# Nanobody variants against a bacterial PilZ domain-containing protein

The target is a bacterial PilZ domain-containing protein.

Target sequence: MPQGYESERREFVRVKTSLSIRYKFLNQSGDDFDEKIYEGVTQNLSGGGLLLTGKIPDLGWIPDLLMQKIVIGVNIMLPDSPEPIKALTRVAWAEAFEEGSGKFAFGLMFREITKEAQDKIFRFIIKSKMPS

Starting nanobody, numbered sequentially along the chain: QVQLQESGGGLVQAGGSLRLSCAVSGSVSGLIQMDWYRQAPGKQRELVASLTRIGTAAYADSVKGRFTITRDNAKNTVYLQMNSLKPEDTAVYYCHALFRNPGDKYTFDEYWGQGTQVTVSS

Co-folded model of the target and the binder:
Amino acid sequence: MPQGYESERREFVRVKTSLSIRYKFLNQSGDDFDEKIYEGVTQNLSGGGLLLTGKIPDLGWIPDLLMQKIVIGVNIMLPDSPEPIKALTRVAWAEAFEEGSGKFAFGLMFREITKEAQDKIFRFIIKSKMPS
Amino acid sequence: QVQLQESGGGLVQAGGSLRLSCAVSGSVSGLIQMDWYRQAPGKQRELVASLTRIGTAAYADSVKGRFTITRDNAKNTVYLQMNSLKPEDTAVYYCHALFRNPGDKYTFDEYWGQGTQVTVSS
Repeated sequence: MPQGYESERREFVRVKTSLSIRYKFLNQSGDDFDEKIYEGVTQNLSGGGLLLTGKIPDLGWIPDLLMQKIVIGVNIMLPDSPEPIKALTRVAWAEAFEEGSGKFAFGLMFREITKEAQDKIFRFIIKSKMPS
Repeated sequence: QVQLQESGGGLVQAGGSLRLSCAVSGSVSGLIQMDWYRQAPGKQRELVASLTRIGTAAYADSVKGRFTITRDNAKNTVYLQMNSLKPEDTAVYYCHALFRNPGDKYTFDEYWGQGTQVTVSS
């Protein structure tokens, strides 16, 4: 436990993975901030969030992402689901990923996710920890 | 082992300035982001400023233009310069740091300081 106040974030079980993510940059009302759909990867998924690695078209957006003026809508492609998991996320942190690649890593926390979608993530996490 | 120590808080008149410091002790390997949060009595803790490892700074609208976050890498210290202070800036200010886990580059640890009180009198 850190000295001082407890973290607001609940700890969730995390799994190492490699799942395809499609994502969009949105304003706080959920309308498009940018018109494009981007492709990325998550290597770390939990019931509370994910690590997103992917391109950002304008590094000048990072301050607004960190302050939640720009949010990220994500579609998570689970191997056992015919439909993507949809969620709205906020950026907790941002870091350059692989020098020279133009990619960034974003720590994303779920801001809006349905109970059904969250249950599918939990089932994927449990299945990923099972021996096969 | 990482520890964060805030200093520089105190009582100041409206329109005045303070500079908060957050010294990072222990290994700084894997540091990816430093933030300042604040919490007024009866309110939720809010993000005030962030500084990424590559030097990108971000500010809440309520402090933009008045507060500046900077880092001195030689001293492993992050600062929050607070100018044109207002009574609504009164809060406990917390330093927050994010580190990449050296044993697993896809996991991260968070650290919090104990906080420093800033009181702005009218």

All structures and binding outcomes here are computed predictions, and none has been measured.

## Trial 1: Y106->H

Introducing Y106->H is predicted to lower binding to the target. Binder Y106, in CDR3, lies against target Q43, L51 and F97 and makes a backbone hydrogen bond to target N44. Histidine keeps all of this except F97, and new contacts from binder Y94 and W112 to target P2 do not compensate. The smaller, more polar ring probably covers this partly hydrophobic patch less well. The starting design remains the running best.

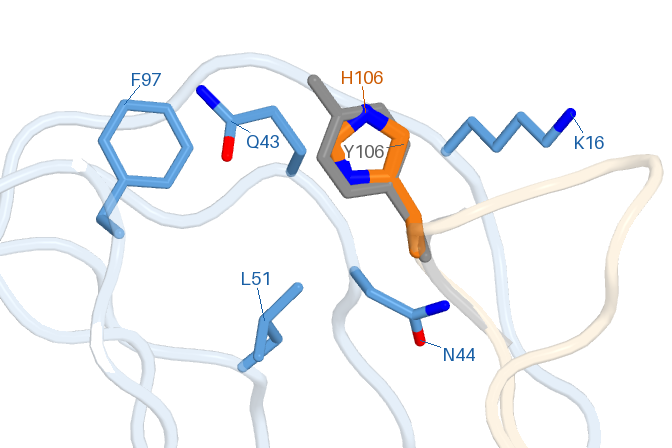
Y106->H beside target K16, Q43, N44, L51 and F97, with the old side chain gray, the new one orange and target residues blue. The close-ups each come from a single predicted structure, whose polar contacts are dashed; only those that persist from model to model count as bonds in the text.

## Trial 2: Y106->F

In the model, Y106->F leaves the binder holding the target about as tightly. Phenylalanine retains the packing against target Q43, L51 and F97 and the backbone bond to N44, while binder W112 picks up target Y5. Taken with the histidine result, this suggests that the six-membered ring is useful and the hydroxyl dispensable. The running best keeps its tyrosine.

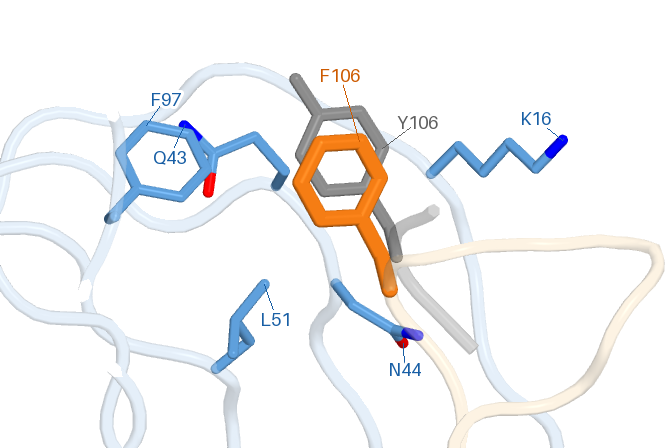
Y106->F with target K16, Q43, N44, L51 and F97.

## Trial 3: I32->V/Q33->L

By the model's reckoning, the I32->V/Q33->L variant is a far weaker binder than the running best. In CDR1, I32 rests on target W93 and E95, while binder Q33 touches that same tryptophan and hydrogen-bonds to the target backbone at A92 and A94. The variant cannot be placed reliably, so there are no new contacts to read. Leucine has no amide to satisfy that strand, which is a plausible cause, but the shortened residue 32 may contribute. Neither replacement is kept.

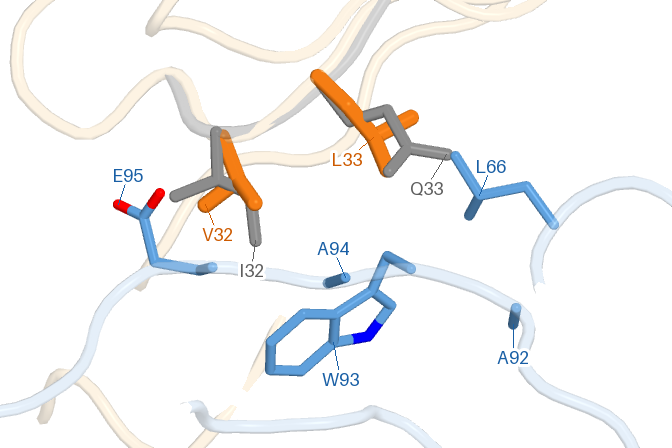
I32->V/Q33->L laid onto the earlier design's pose, near target L66, A92, W93, A94 and E95.

## Trial 4: I32->T/L98->F

Should I32->T/L98->F be made, recognition of the target is expected to deteriorate sharply. Binder I32 and the CDR3 residue L98 both lean on target W93, and I32 also meets target E95. With both replaced, the prediction finds no convincing binding arrangement. Threonine brings a hydroxyl into a packing position, and phenylalanine adds a rigid ring that may fit poorly, but their effects cannot be separated. The pair is dropped.

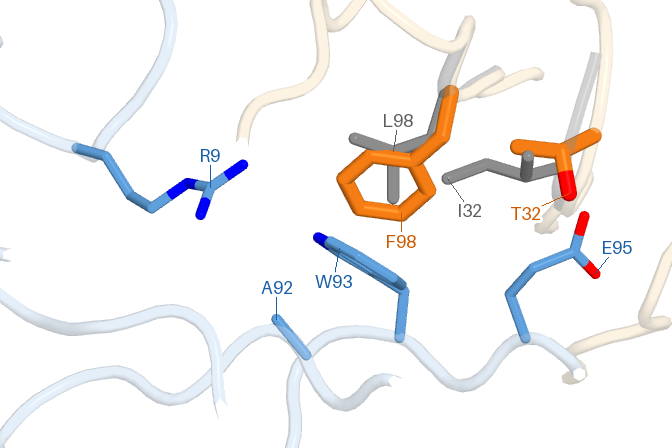
I32->T/L98->F superimposed on the earlier design's pose, with target R9, A92, W93 and E95.

## Trial 5: R53->K

Introducing R53->K lowers computed binding to the target. Binder R53, in CDR2, lies along target E95 and forms a salt bridge with it, whereas lysine only grazes it. The charge is unchanged, so the difference probably lies in arginine's reach and its broad guanidinium group. Binder E110 and W112 gain contacts with target Y5, but these do not make up the loss, and R53 stays.

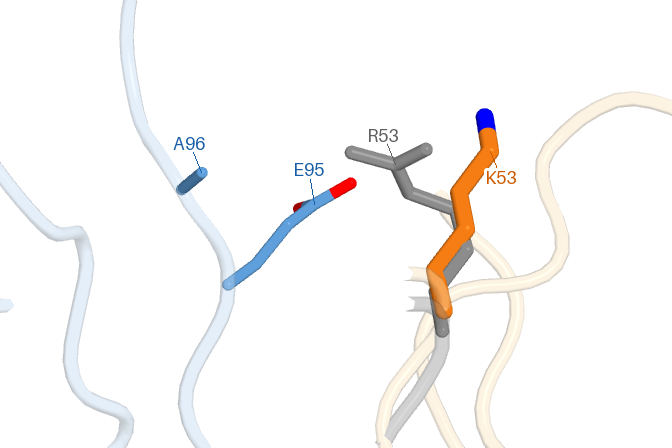
R53->K next to target E95 and A96.

## Trial 6: L98->V

The prediction is that L98->V leaves the binder gripping the target more tightly. Leucine and valine both sit against target W93 from this CDR3 position, so the contacts do not explain the gain. The replacement is carried forward, and the V98 variant becomes the running best.

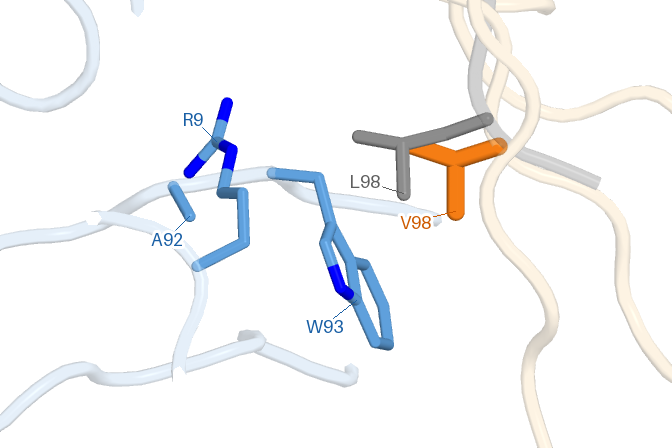
L98->V among target R9, A92 and W93.

## Trial 7: V98->W/F108->V

By the model's reckoning, the V98->W/F108->V variant is a stronger binder than the running best. Where binder V98 meets only target W93, tryptophan spreads across A92, W93 and M109 and hydrogen-bonds to the A92 backbone. Also in CDR3, F108 contacts target L51 and W93, and its valine successor keeps only W93. The binder shifts on the target: its R100 gains a salt bridge to target E95, its Y106 reaches target K16, and its D104 loses a salt bridge to that lysine.

An indole offers a broad nonpolar face and an NH donor, probably a good match for a hydrophobic strand with an available carbonyl. The smaller residue 108 may make room for it, though neither replacement is tested alone. Both enter the running best.

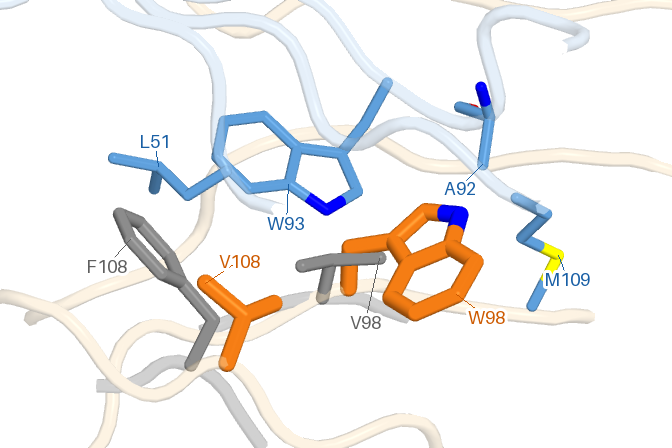
V98->W/F108->V with target L51, A92, W93 and M109.

## Trial 8: A58->W

Should A58->W be made, predicted recognition of the target deteriorates severely. The methyl group of binder A58, in CDR2, nestles against P63, L66 and M67 on a target helix. With tryptophan there, no trustworthy pose emerges. The likely reason is that the helix approaches too closely to admit so large a ring. Alanine is retained.

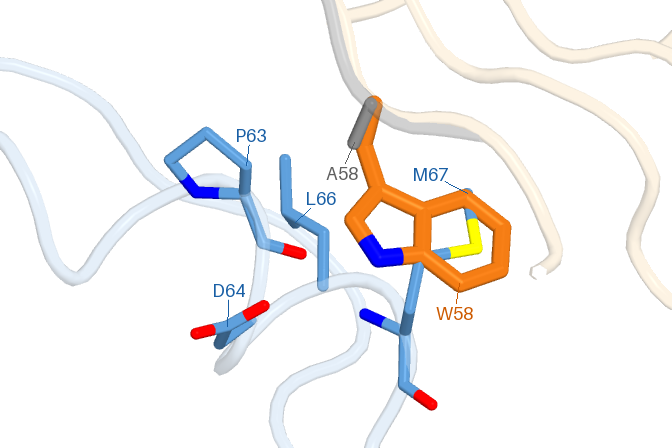
A58->W laid onto the earlier design's pose, beside target P63, D64, L66 and M67.

## Trial 9: T52->I

Introducing T52->I is expected to raise binding to the target. Binder T52, in CDR2, sits at the edge of contact with target I62, L66 and A94. Isoleucine also brushes these only lightly, and adds target F104. All four are nonpolar, so exchanging a hydroxyl for more hydrocarbon plausibly suits the surroundings even without tight packing.

Some of the gain may be indirect, since binder I54 now meets target A96 and binder E110 hydrogen-bonds to target Y5, although binder Y106 lets go of target K16. I52 joins W98 and V108 in the running best.

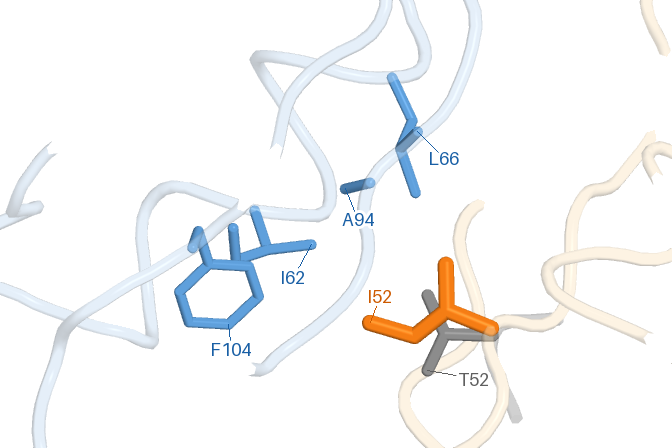
T52->I facing target I62, L66, A94 and F104.

## Trial 10: Y59->F

As modelled, Y59->F leaves binding about as tight as before. This CDR2 side chain makes only glancing contact with target M67, with or without its hydroxyl, so there seems little to gain or lose. The running best is unchanged.

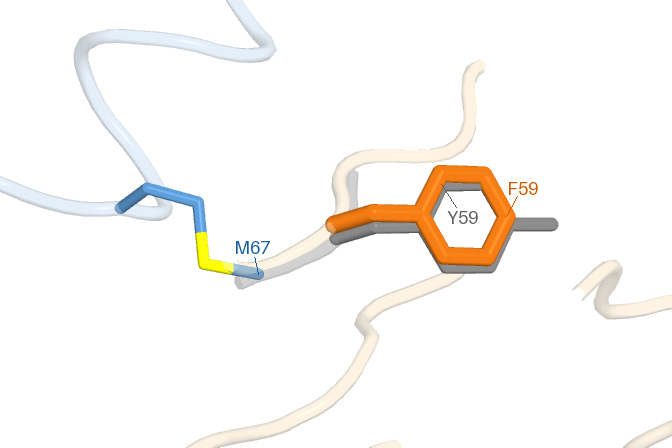
Y59->F near target M67.

## Trial 11: Y106->F

By the model's reckoning, Y106->F in this newer background gives about as good a binder as the running best. Binder Y106 now lies against target Q43 and holds its backbone bond to target N44. Phenylalanine preserves both and adds target L51, while framework residues Y94 and W112 lose touch with target P2. Again the hydroxyl appears unnecessary, but removing it brings no clear benefit, and the replacement is not adopted.

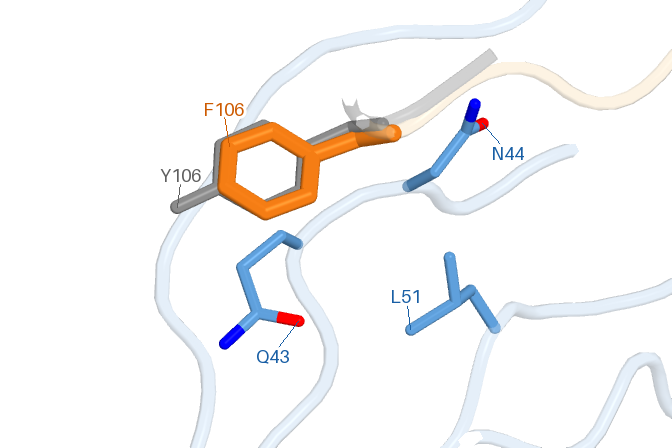
Y106->F alongside target Q43, N44 and L51.

## Trial 12: I32->V/A58->V

Should I32->V/A58->V be made, recognition of the target is predicted to deteriorate. Each valine keeps its predecessor's target partners: W93 and E95 for residue 32, and P63, L66 and M67 for residue 58. Nearby in CDR2, however, I54 loses target A96 and binder T56 loses target I62. A new hydrogen bond from binder T107 to target N44 and a salt bridge from binder D109 to target R14 do not rescue the variant.

A branched residue 58 may nudge CDR2 away from the target, which would fit the tryptophan result there, but a cost from trimming I32 cannot be excluded. Both replacements are left behind.

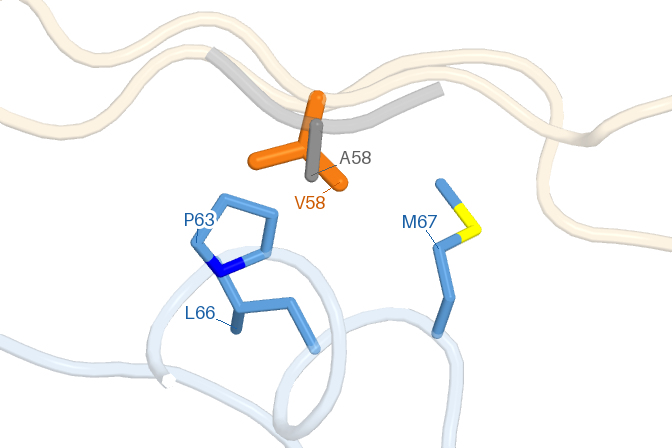
A58->V against target P63, L66 and M67.

## Trial 13: Y59->I

Introducing Y59->I leaves predicted binding essentially intact. Isoleucine, like tyrosine, scarcely reaches target M67. With the ring now appearing as dispensable as the hydroxyl, this binder position looks peripheral to the interface. The running best keeps Y59.

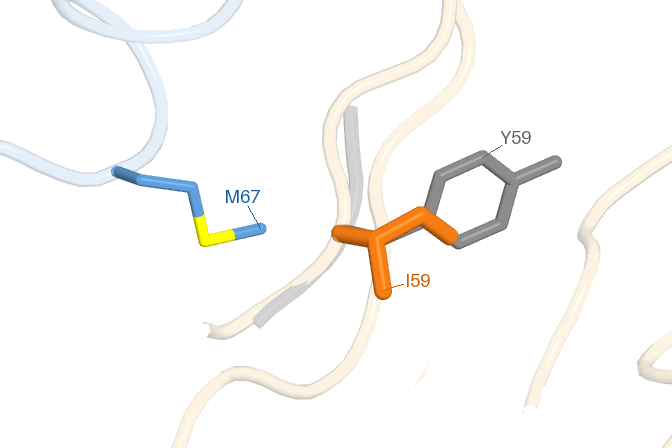
Y59->I beside target M67.

## Trial 14: Q33->V/S50->V

According to the prediction, Q33->V/S50->V leaves the binder holding the target far less tightly. Valine at binder position 33 forfeits the hydrogen bonds to the target backbone at A92 and A94 and hardly reaches W93. In CDR2, S50 only skims target L66 and M67, whereas valine settles against L66. The pose moves, and binder I52, I54 and Q114 gain packing with target L66, F104 and Y5, respectively. Meanwhile binder W98 loses its bond to target A92, and target Y5 loses both its packing with binder R45 and its hydrogen bond with binder E110.

The added nonpolar contact apparently cannot pay for the missing hydrogen bonds. Both variants lacking Q33 fare very badly, which points to the glutamine, though each carries a second replacement. This pair is not kept.

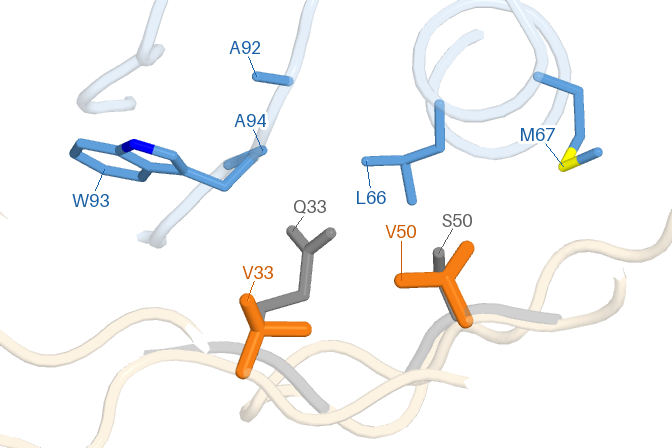
Q33->V/S50->V with target L66, M67, A92, W93 and A94.

## Trial 15: I32->M

By the model's reckoning, the I32->M variant binds about as well as the running best. Methionine takes over isoleucine's contacts with target W93 and E95. Binder R53 gains packing against target E95, and binder I54 trades target A96 for F104. A flexible nonpolar chain of similar size seems to serve equally well in this part of CDR1, and I32 stays.

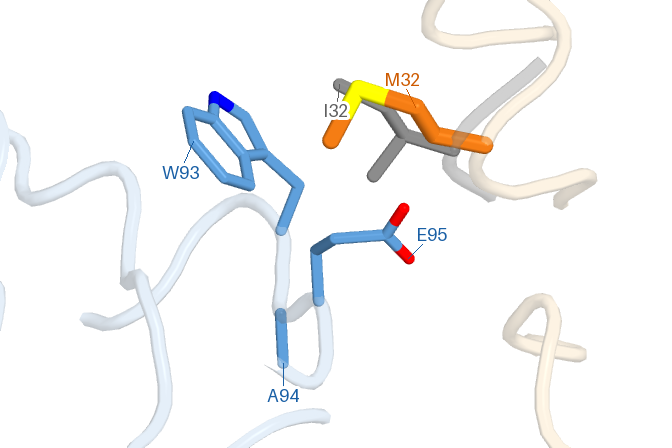
I32->M next to target W93, A94 and E95.

## Trial 16: E110->D

Should E110->D be made, recognition of the target is expected to continue much as before. Binder E110, in CDR3, lies against target Y5, hydrogen-bonds to it and forms a salt bridge with target R9. Aspartate, one methylene shorter, holds no lasting contact, and binder Y94 and W112 also part from target P2. In exchange, target R14 gains a backbone hydrogen bond with binder V108 and a salt bridge with binder D109, which may offset the losses. The running best keeps E110.

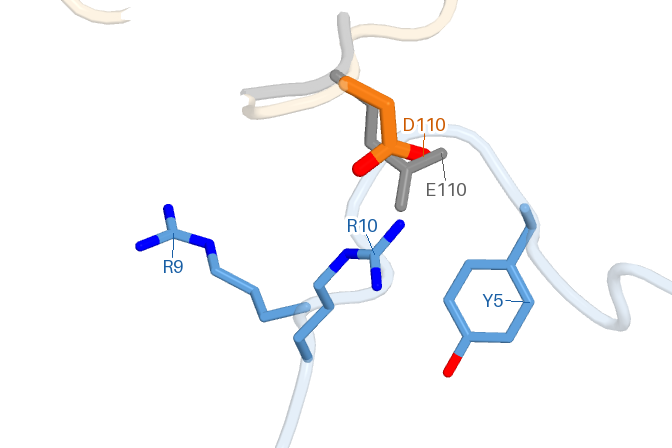
E110->D near target Y5, R9 and R10.

## The best design and what the target wants

The best of the series is the variant from trial 9, which differs from the start by T52->I/L98->W/F108->V. It is predicted to bind far better than the starting nanobody, and its interface is modelled with confidence.

Final sequence: QVQLQESGGGLVQAGGSLRLSCAVSGSVSGLIQMDWYRQAPGKQRELVASLIRIGTAAYADSVKGRFTITRDNAKNTVYLQMNSLKPEDTAVYYCHAWFRNPGDKYTVDEYWGQGTQVTVSS

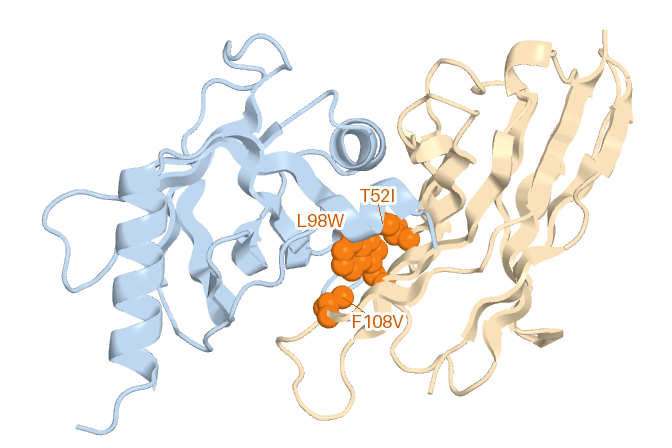
The whole final complex, with the target pale blue, the binder pale orange and the side chains of T52->I/L98->W/F108->V as orange spheres.

The predictions favor a binder centered on the target strand from A92 to E95. Binder Q33 and W98 hydrogen-bond to its backbone and, with I32 and V108, surround target W93. The preferred arrangement is glutamine at 33, isoleucine or methionine at 32, and tryptophan at 98 paired with valine at 108. Toward the target's I62, P63, L66 and M67, the predictions favor a nonpolar isoleucine at binder position 52 and a small alanine at 58, supported by binder L47 and T56. Binder position 106 does equally well with tyrosine or phenylalanine.

Around this core, binder D61, R100, D104 and E110 pair with target K69, E95, K16 and R9 in the final model, and framework R45, Y94 and W112 cover the target's N-terminal end. Of these, only E110 is varied, and it tolerates aspartate. Binder position 59 is also permissive. Arginine is preferred to lysine at 53 in the starting background, although it is not a main contact in the final complex.

The predictions argue against histidine at 106 and a bulky residue at 58. Less certainly, since the evidence comes from paired replacements, they also argue against combining threonine at 32 with phenylalanine at 98, and against giving up the Q33 amide for a purely hydrophobic side chain.